Nanobody variants against an MBL fold metallo-hydrolase

The binder covers a surface made mostly of loops, where nonpolar side chains lie among acidic and basic ones. That surface belongs to the target, an MBL fold metallo-hydrolase, and the binder is a nanobody with three binding loops, CDR1 to CDR3. Every structure and outcome here is computed rather than measured.

Target sequence: MALPNGVYDLPIDVSLGDREMTLTPTAVETPRGLLLLDVGMPDGIDDLAGVLDGEGLDLDDTWAVVLTHQDIDHAGCLAAVVERTDAVVFAHEADAPYIEGEKELLKSSEERPMAIDPTSIDVRLTGGEAFATDAGPMEIIHTPGHTPGHVSCYFPEEELLITADALNAPEGELVGPREGATPEMETAWESVETIATHDIDHAVCFHGGYVEDGTERIEALLADR

Starting binder: EVQLVESGGGLVQPGRSLTLSCAASGFNIRYYGMTWYRQAPGKQRELVAFISGSFTKYADSVKGRFTISRDNAKNSIYLQMNSLRPEDTALYYCAALDLLAYLGPDELTYWGQGTQVTVSS

Predicted complex (target, then binder):
């Protein structure tokens, strides 16, 4: 019913003109210290540190950052986090060139320029890796479509999925990939099919936070797509 | 009410400098991609400079001559324009680009009215 010990959803409220949005990176305790799944917006390191402090966690204990993908609301303060913590940065190989600044961010255009401070990727993932955590193994699932190198993270012992943007929960229940934000919708739905092969009891979405939806709900989304 | 107000434009001779300012009200610029665009008569609007957090990016035509900066405490951005050329003559706009605007149908981009920069010998 709740997140397991050692896994923390970190809701960060962002006020954008007349609307409020909540972005939810995840912190994971490991024997080596804190591991972060995404870091949030540009200029947002103090917000990240604040929500960590609210959970009794210290940003300075961060040994690793796993970026789920290149989008600016996930990777926006990565360079600042690395400078402060000297954390080891993991990202999927297909997104790494964008995060390192070799390529302009996939979703950037002249009409809507989007950029982050380029940051080196220390370890390039391909999917299938597992991290040792205090909540058991955390497995990396390659879930492309939203970006080519998009990954989600799965805790099989807790039946918990950290969806990133492969699934969203804007109104408190899982919904599929967002058309306006997903260049490769067919690939994204194939990734949801891959996710559905896992035993999932609850999830954390970056957009929408913690939900008690799992595999049954995901199968329903696939049936109704 | 949301406003972006540019100032600092004017008529200058080639080789001189100007500083443009853009003051925001009704929202916090902190989480926006802040930009300067320009549009010369009969030309398409073009990106001049972008700032997000501490990261900056410039059009090739202005690199080394123009500097964008932001002051979150004053809720403002600036464009320092050095070594001005006649080709820099344009109406200069500041814009706040919602970095999440592609997530919804709302257009979350705010634009200023523009300030004229004229560089003539």
């Amino acid at each position: 019913m709740a997140l397991p010990n050692g896994v923390y959803d970190l809701p960060i409220d962002v006020s954008l003109g007349d609307r409020e949005m909540t972005l939810t990176p995840t912190a994971v305790e490991t024997p080596r210290g804190l591991l972060l799944l995404d870091v949030g917006m540009p200029d947002g390191i103090d917000d990240l540190a604040g929500v960590l402090d609210g959970e009794g966690l210290d940003l300075d204990d961060t040994w690793a950052v796993v970026l789920t993908h290149q989008d600016i609301d996930h990777a926006g303060c990565l360079a600042a986090v690395v400078e402060r913590t000297d954390a080891v940065v993991f990202a999927h190989e297909a997104d790494a060139p964008y995060i390192e600044g070799e390529k302009e961010l996939l979703k950037s255009s002249e009409e809507r320029p989007m950029a982050i401070d380029p940051t080196s990727i220390d370890v390039r993932l391909t999917g299938g890796e597992a991290f040792a955590t205090d909540a058991g193994p955390m497995e990396i699932i390659h879930t492309p479509g939203h970006t080519p190198g998009h990954v989600s993270c799965y805790f099989p012992e807790e039946e918990l999925l950290i969806t990133a943007d492969a699934l969203n929960a804007p109104e408190g229940e899982l919904v599929g990939p967002r058309e306006g934000a997903t260049p490769e919708m067919e690939t994204a739905w194939e990734s949801v099919e891959t996710i559905a092969t896992h035993d999932i009891d609850h999830a954390v979405c970056f957009h929408g936070g913690y939900v008690e939806d799992g595999t049954e709900r995901i199968e329903a989304l696939l049936a109704d797509r | 009410e949301v406003q972006l107000v540019e100032s600092g434009g004017g008529l200058v001779q080639p080789g001189r400098s100007l500083t443009l300012s853009c003051a925001a009200s009704g929202f916090n610029i902190r989480y926006y991609g802040m930009t300067w665009y320009r549009q010369a008569p009969g030309k398409q609007r073009e990106l001049v400079a972008f700032i997000s957090g501490s990261f900056t990016k410039y059009a090739d035509s202005v690199k080394g001559r123009f500097t964008i900066s932001r002051d979150n405490a004053k809720n403002s951005i600036y464009l320092q324009m050095n070594s001005l050329r006649p080709e820099d003559t344009a109406l200069y706009y500041c814009a706040a680009l919602d970095l999440l605007a592609y997530l919804g149908p709302d257009e979350l981009t705010y634009w200023g009215q523009g300030t004229q920069v004229t560089v003539s010998s």

Residues are numbered sequentially along each chain, not by an antibody scheme. All mutations are in the binder, and each variant is compared with the baseline, the best design so far.

1. Q: Is aspartate 106 to serine, in CDR3, a gain, a loss or neutral for binding? A: Neutral, by prediction. Neither side chain holds a steady contact with the target, which may be why the charge is dispensable here. A few contacts shift elsewhere, and the baseline stays.

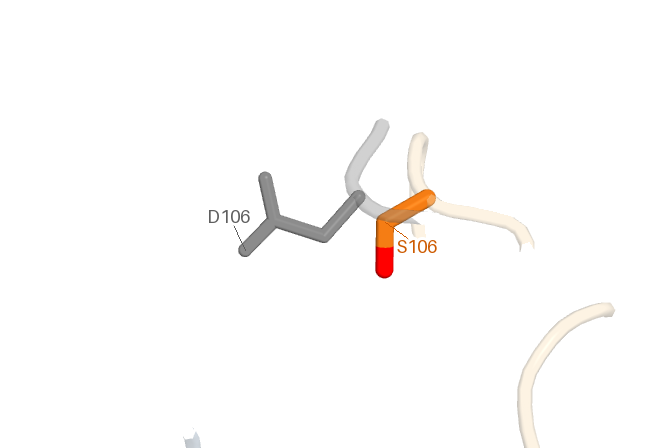
Aspartate 106 to serine, with the old side chain gray and the new one orange; target residues, blue in close-ups, are too distant to appear here. Throughout, dashed lines are the polar contacts of just the one model drawn; the text goes by what most predictions agree on, which may be fewer bonds.

2. Q: Could leucine 103 to tyrosine with glycine 104 to aspartate, both in CDR3, boost binding? A: No, predicted binding stays level. The binder's Leu103 and Tyr102 had backbone hydrogen bonds to target Arg178, and both bonds disappear. The new Tyr103 only grazes target Ala181, while Asp104 finds no lasting partner. The contacts do not explain why these losses are tolerated. Neither mutation is kept.

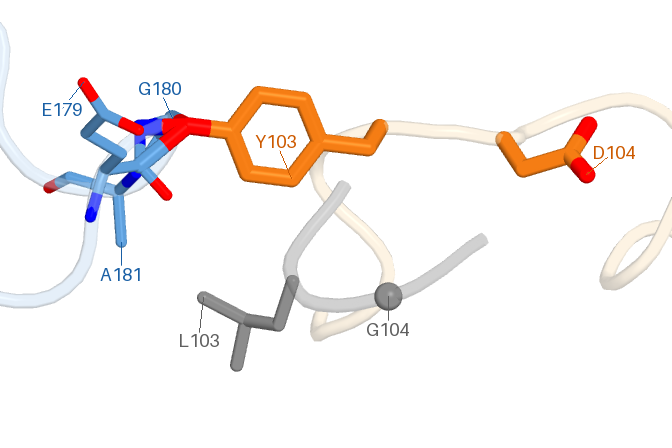
Leucine 103 to tyrosine and glycine 104 to aspartate near target Glu179, Gly180 and Ala181, with the old binder laid onto the new pose.

3. Q: True or false: glycine 53 to leucine, in CDR2, would outperform the baseline. A: False, it is predicted to underperform. Glycine just brushes target Pro42 and Asp43, whereas leucine presses against both. Added contact need not help: a bulky nonpolar group may crowd this spot or shield the aspartate from water.

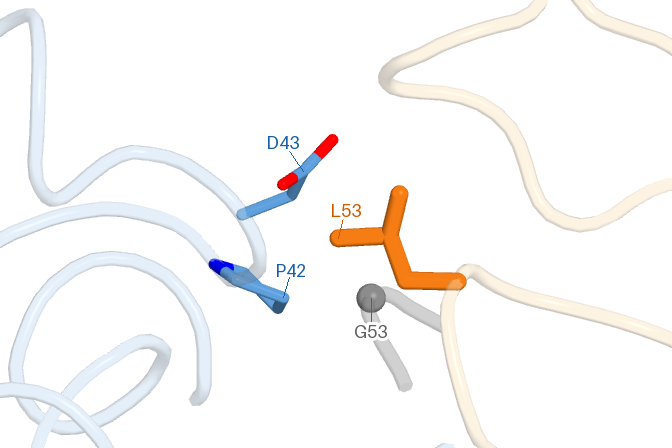
Glycine 53 to leucine beside target Pro42 and Asp43.

4. Q: What does arginine 30 to threonine, in CDR1, do to the interaction? A: It loosens the modelled interaction. Arginine forms salt bridges with target Asp43 and Asp47 and a hydrogen bond to the Asp43 backbone. Short, uncharged threonine hardly reaches Asp43, so the likely cost is the lost pairing with this acidic patch.

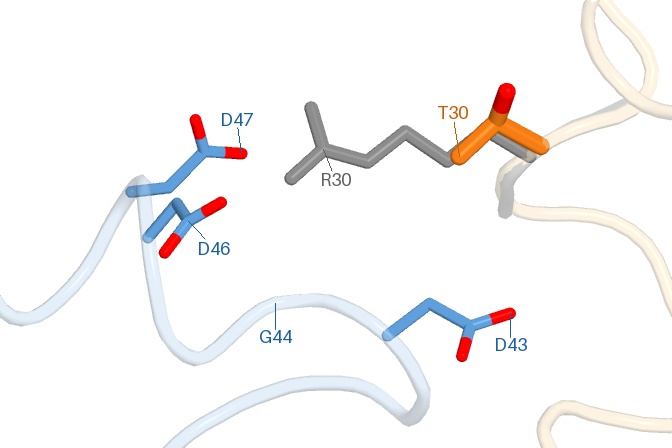
Arginine 30 to threonine with target Asp43, Asp46 and Asp47.

5. Q: Gain, loss or neutral: how does leucine 108 to tyrosine, in CDR3, fare? A: The computed effect is neutral. Either side chain rests against target Arg19, so the ring seems an adequate substitute in this setting. The binder's Tyr102 meanwhile trades its bond to target Arg178 for contacts with Asp71 and Lys107. Leucine stays.

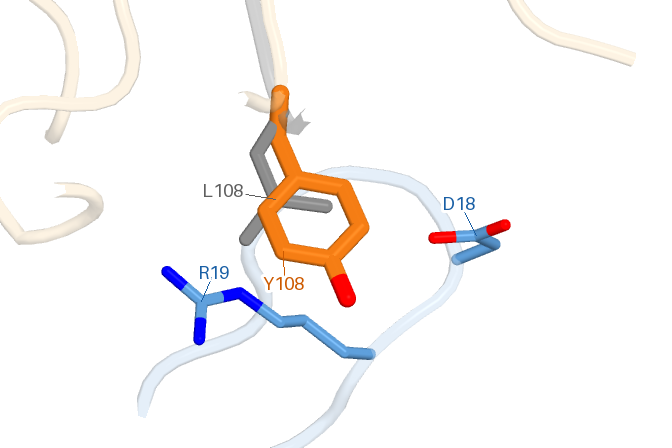
Leucine 108 to tyrosine beside target Asp18 and Arg19.

6. Q: Could threonine 35 to serine, in CDR1, strengthen binding? A: No, binding is expected to stay level. Both residues only skim target Pro113, so threonine's extra methyl group appears to matter little. The binder's Leu108 slips off target Arg19 without evident cost, and the baseline is unchanged.

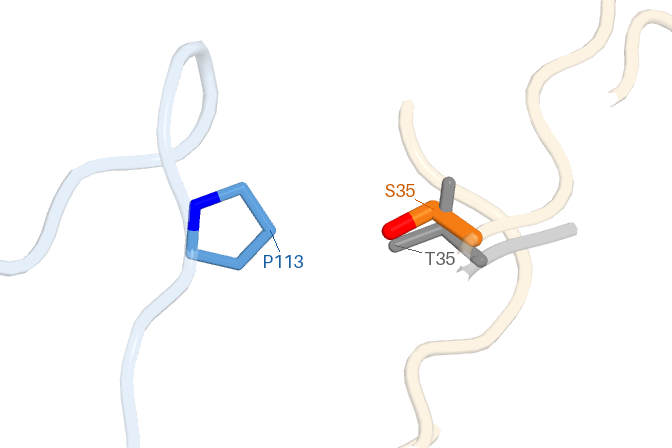
Threonine 35 to serine next to target Pro113.

7. Q: True or false: leucine 100 to asparagine, in CDR3, would bind better than the baseline. A: False, it is predicted to bind worse. Leucine nestles against target Leu16, Met21 and Asp73, while asparagine makes only glancing contacts. A polar amide is probably a poor partner for the nonpolar leucine and methionine lining this site.

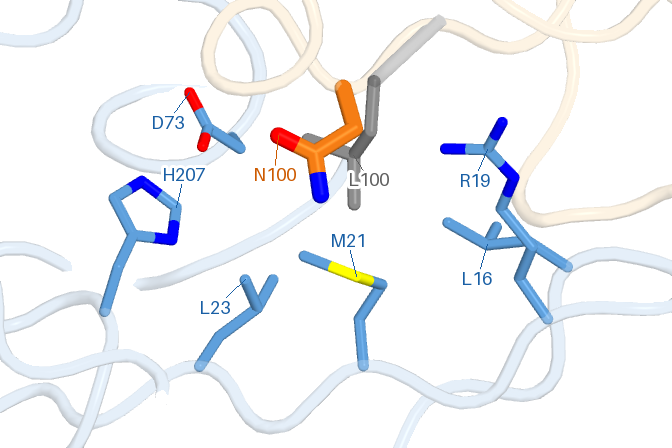
Leucine 100 to asparagine among target Leu16, Met21, Leu23 and Asp73.

8. Q: How does tyrosine 31 to isoleucine, in CDR1, affect the interaction? A: It loosens it, according to the prediction. Tyrosine lies against target Val14 and Met41 and hydrogen-bonds to Asp47. Isoleucine keeps Val14 but exchanges the other two for Ser15 and Leu16, suggesting that tyrosine's reach matters. The binder's Tyr102 also loses its bond to target Arg178.

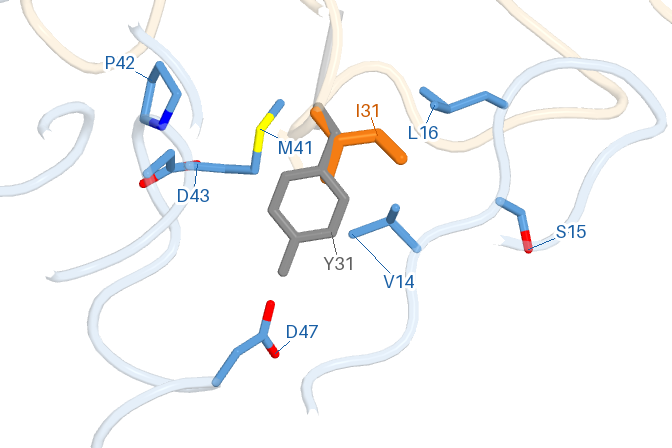
Tyrosine 31 to isoleucine with target Val14, Ser15, Leu16, Met41 and Asp47.

9. Q: Is tyrosine 32 to phenylalanine, in CDR1, a gain, a loss or neutral? A: A predicted gain, and this variant becomes the baseline. The ring stays on target Leu16, though removing the hydroxyl ends a hydrogen bond to the target's Gly17 backbone. The benefit may be indirect: binder Asp106 gains a salt bridge to target Arg178, and binder Leu108 gains contacts with target Leu16 and Arg112.

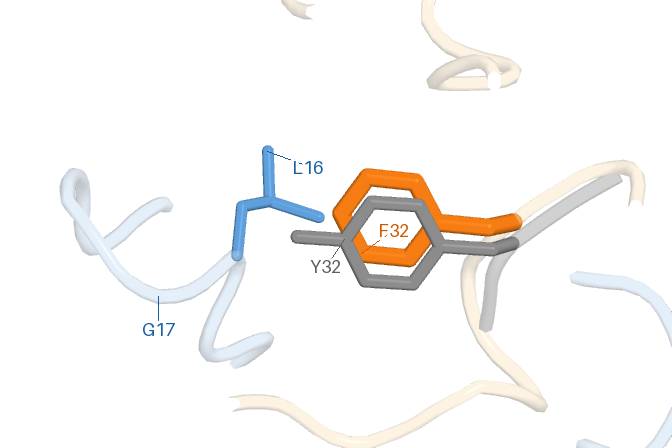
Tyrosine 32 to phenylalanine beside target Leu16 and Gly17.

10. Q: Could tyrosine 110 to histidine, in CDR3, boost binding? A: No, it reduces predicted binding. Tyrosine leans on target Asp18 and hydrogen-bonds to its side chain and to the backbones of target Leu16 and Asp18. Histidine sustains none of this, perhaps because it is shorter. The binder's Asp106 also loses its salt bridge.

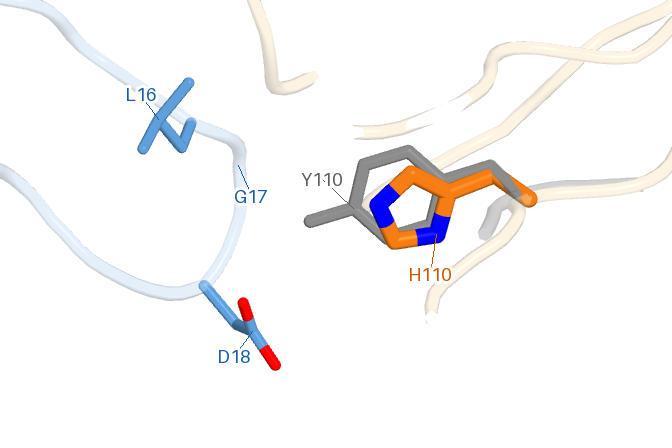
Tyrosine 110 to histidine with target Leu16, Gly17 and Asp18.

11. Q: True or false: leucine 108 to aspartate would outperform the baseline. A: False, it is expected to underperform. This CDR3 leucine now sits against target Leu16 and Arg19, with a backbone hydrogen bond to Arg112. Aspartate gives these up for packing and a salt bridge with Arg112. The new charge pair apparently cannot repay the lost contacts.

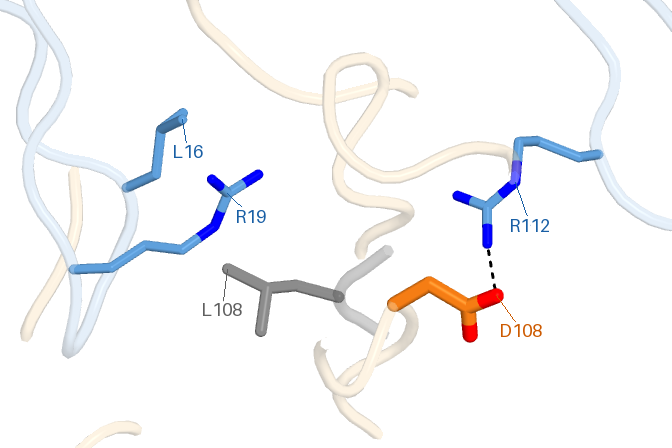
Leucine 108 to aspartate among target Leu16, Arg19 and Arg112.

12. Q: What does tyrosine 102 to aspartate, in CDR3, do to the interaction? A: It weakens the computed interaction. Tyrosine spans target Met21, Asn168, Arg178 and His207. Aspartate forms a salt bridge with Arg178 but leaves the others, so broad coverage seems worth more here than matching a charge.

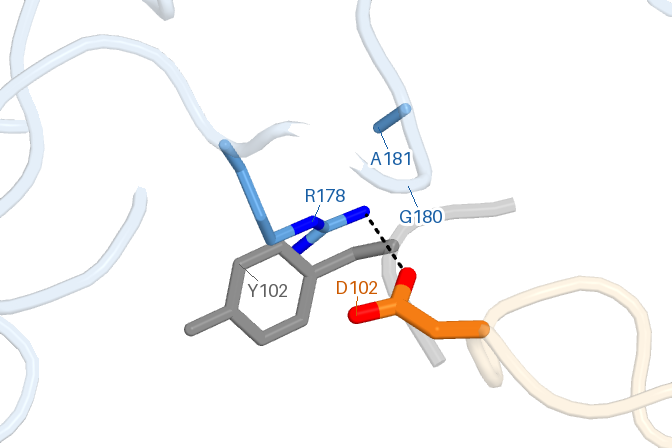
Tyrosine 102 to aspartate near target Arg178, Gly180 and Ala181, with the old binder laid onto the new pose.

13. Q: Gain, loss or neutral: which describes alanine 101 to proline, in CDR3? A: A gain in modelled binding, and the mutation joins Phe32 in the baseline. Alanine scarcely meets target Asp71, Lys107 and Met114, whereas proline fits against all of them and Ile72. Its ring probably fills spare room and may stiffen the loop, outweighing a lost hydrogen bond between binder Tyr110 and target Asp18.

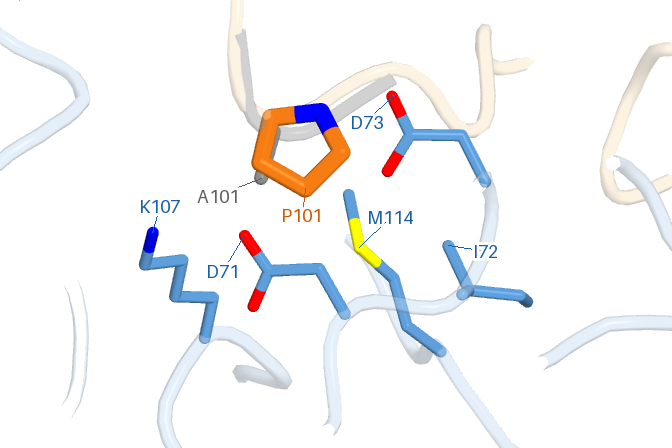
Alanine 101 to proline among target Asp71, Ile72, Lys107 and Met114.

14. Q: On this baseline, could leucine 108 to tyrosine boost binding? A: No, predicted binding falls. Tyrosine still covers target Leu16 and Arg19 and adds a hydrogen bond to Arg19, but loses the backbone bond to Arg112. Binder Leu103 and Asp106 also lose their bonds to target Arg178. The same mutation is neutral in variant 5, so CDR3 may accommodate the ring less easily with Phe32 and Pro101 present.

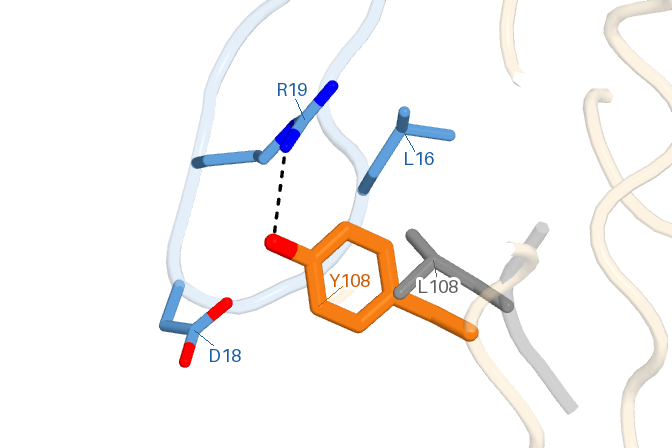
Leucine 108 to tyrosine with target Leu16, Asp18 and Arg19.

15. Q: True or false: serine 52 to valine in CDR2, together with leucine 97 to proline in CDR3, would outperform the baseline. A: True, by prediction, and both are carried forward. Valine settles on target Pro42, which serine only brushes. Proline extends leucine's contact with target Arg112 to Glu111 and Pro113, and the binder's framework residues Tyr37 and Leu47 engage the same loop. Closer packing may offset the hydrogen bonds lost by binder Tyr31, Asp98 and Leu108, but neither mutation can be credited alone.

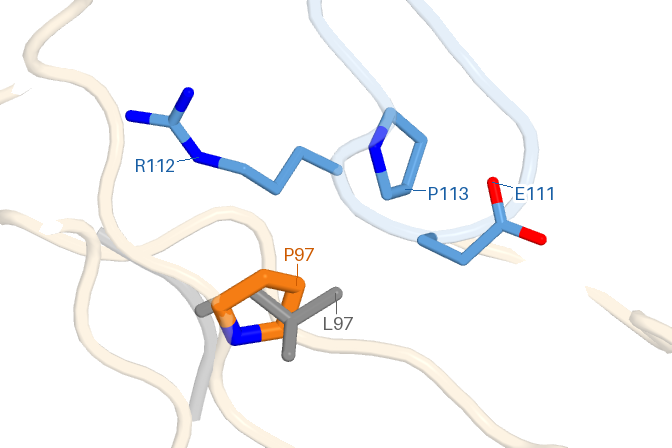
Leucine 97 to proline beside target Glu111, Arg112 and Pro113.

16. Q: How does tyrosine 102 to leucine affect the interaction? A: It greatly loosens the predicted interaction. Leucine keeps the contact with target Met21 and the backbone bond to Arg178, but no longer covers Asn168, Arg178 or His207. Binder Leu100 also parts from target Leu23 and Met41. Both replacements at this position suggest that tyrosine's broad ring matters, and nonpolar character alone seems insufficient.

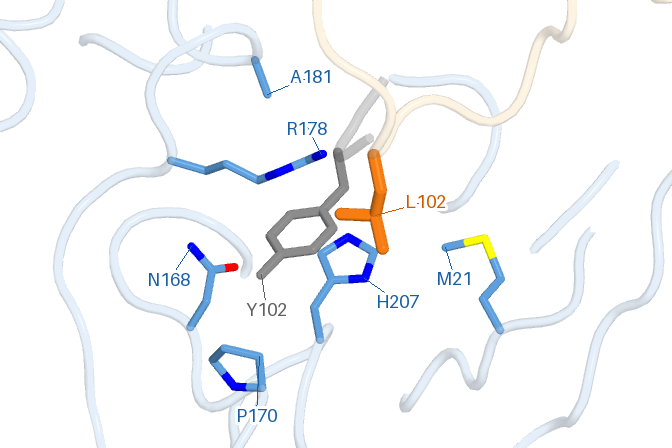
Tyrosine 102 to leucine among target Met21, Asn168, Arg178 and His207.

The best design overall is variant 15, which is predicted to bind far better than the start and has a confidently modelled interface. It carries tyrosine 32 to phenylalanine, serine 52 to valine, leucine 97 to proline and alanine 101 to proline.

Final binder: EVQLVESGGGLVQPGRSLTLSCAASGFNIRYFGMTWYRQAPGKQRELVAFIVGSFTKYADSVKGRFTISRDNAKNSIYLQMNSLRPEDTALYYCAAPDLLPYLGPDELTYWGQGTQVTVSS

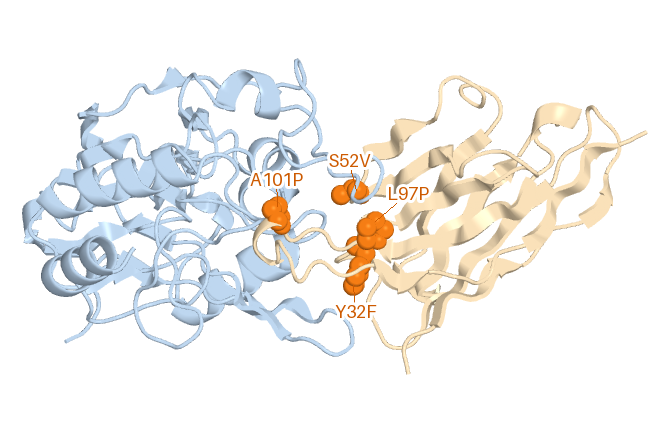
The final complex, with the target pale blue, the binder pale orange and side chains that differ from the start as orange spheres.

So what does this target want? The predictions favor a closely packed CDR3: leucine at 100 against target Leu16 and Met21, proline at 101 against target Ile72 and Met114, and tyrosine at 102 across target Asn168, Arg178 and His207. They also favor keeping leucine at 108, and tyrosine at 110 to reach the backbone of target Leu16. Valine at 52 and proline at 97 are supported as a pair.

In CDR1, they favor phenylalanine at 32 on target Leu16, tyrosine at 31 on target Val14, and arginine at 30, although its salt bridges do not persist in the final model. They argue against bulk at binder position 53, a small polar residue at 100, tyrosine at 108 once Phe32 and Pro101 are present, and trading the packing at 102 or 108 for a salt bridge.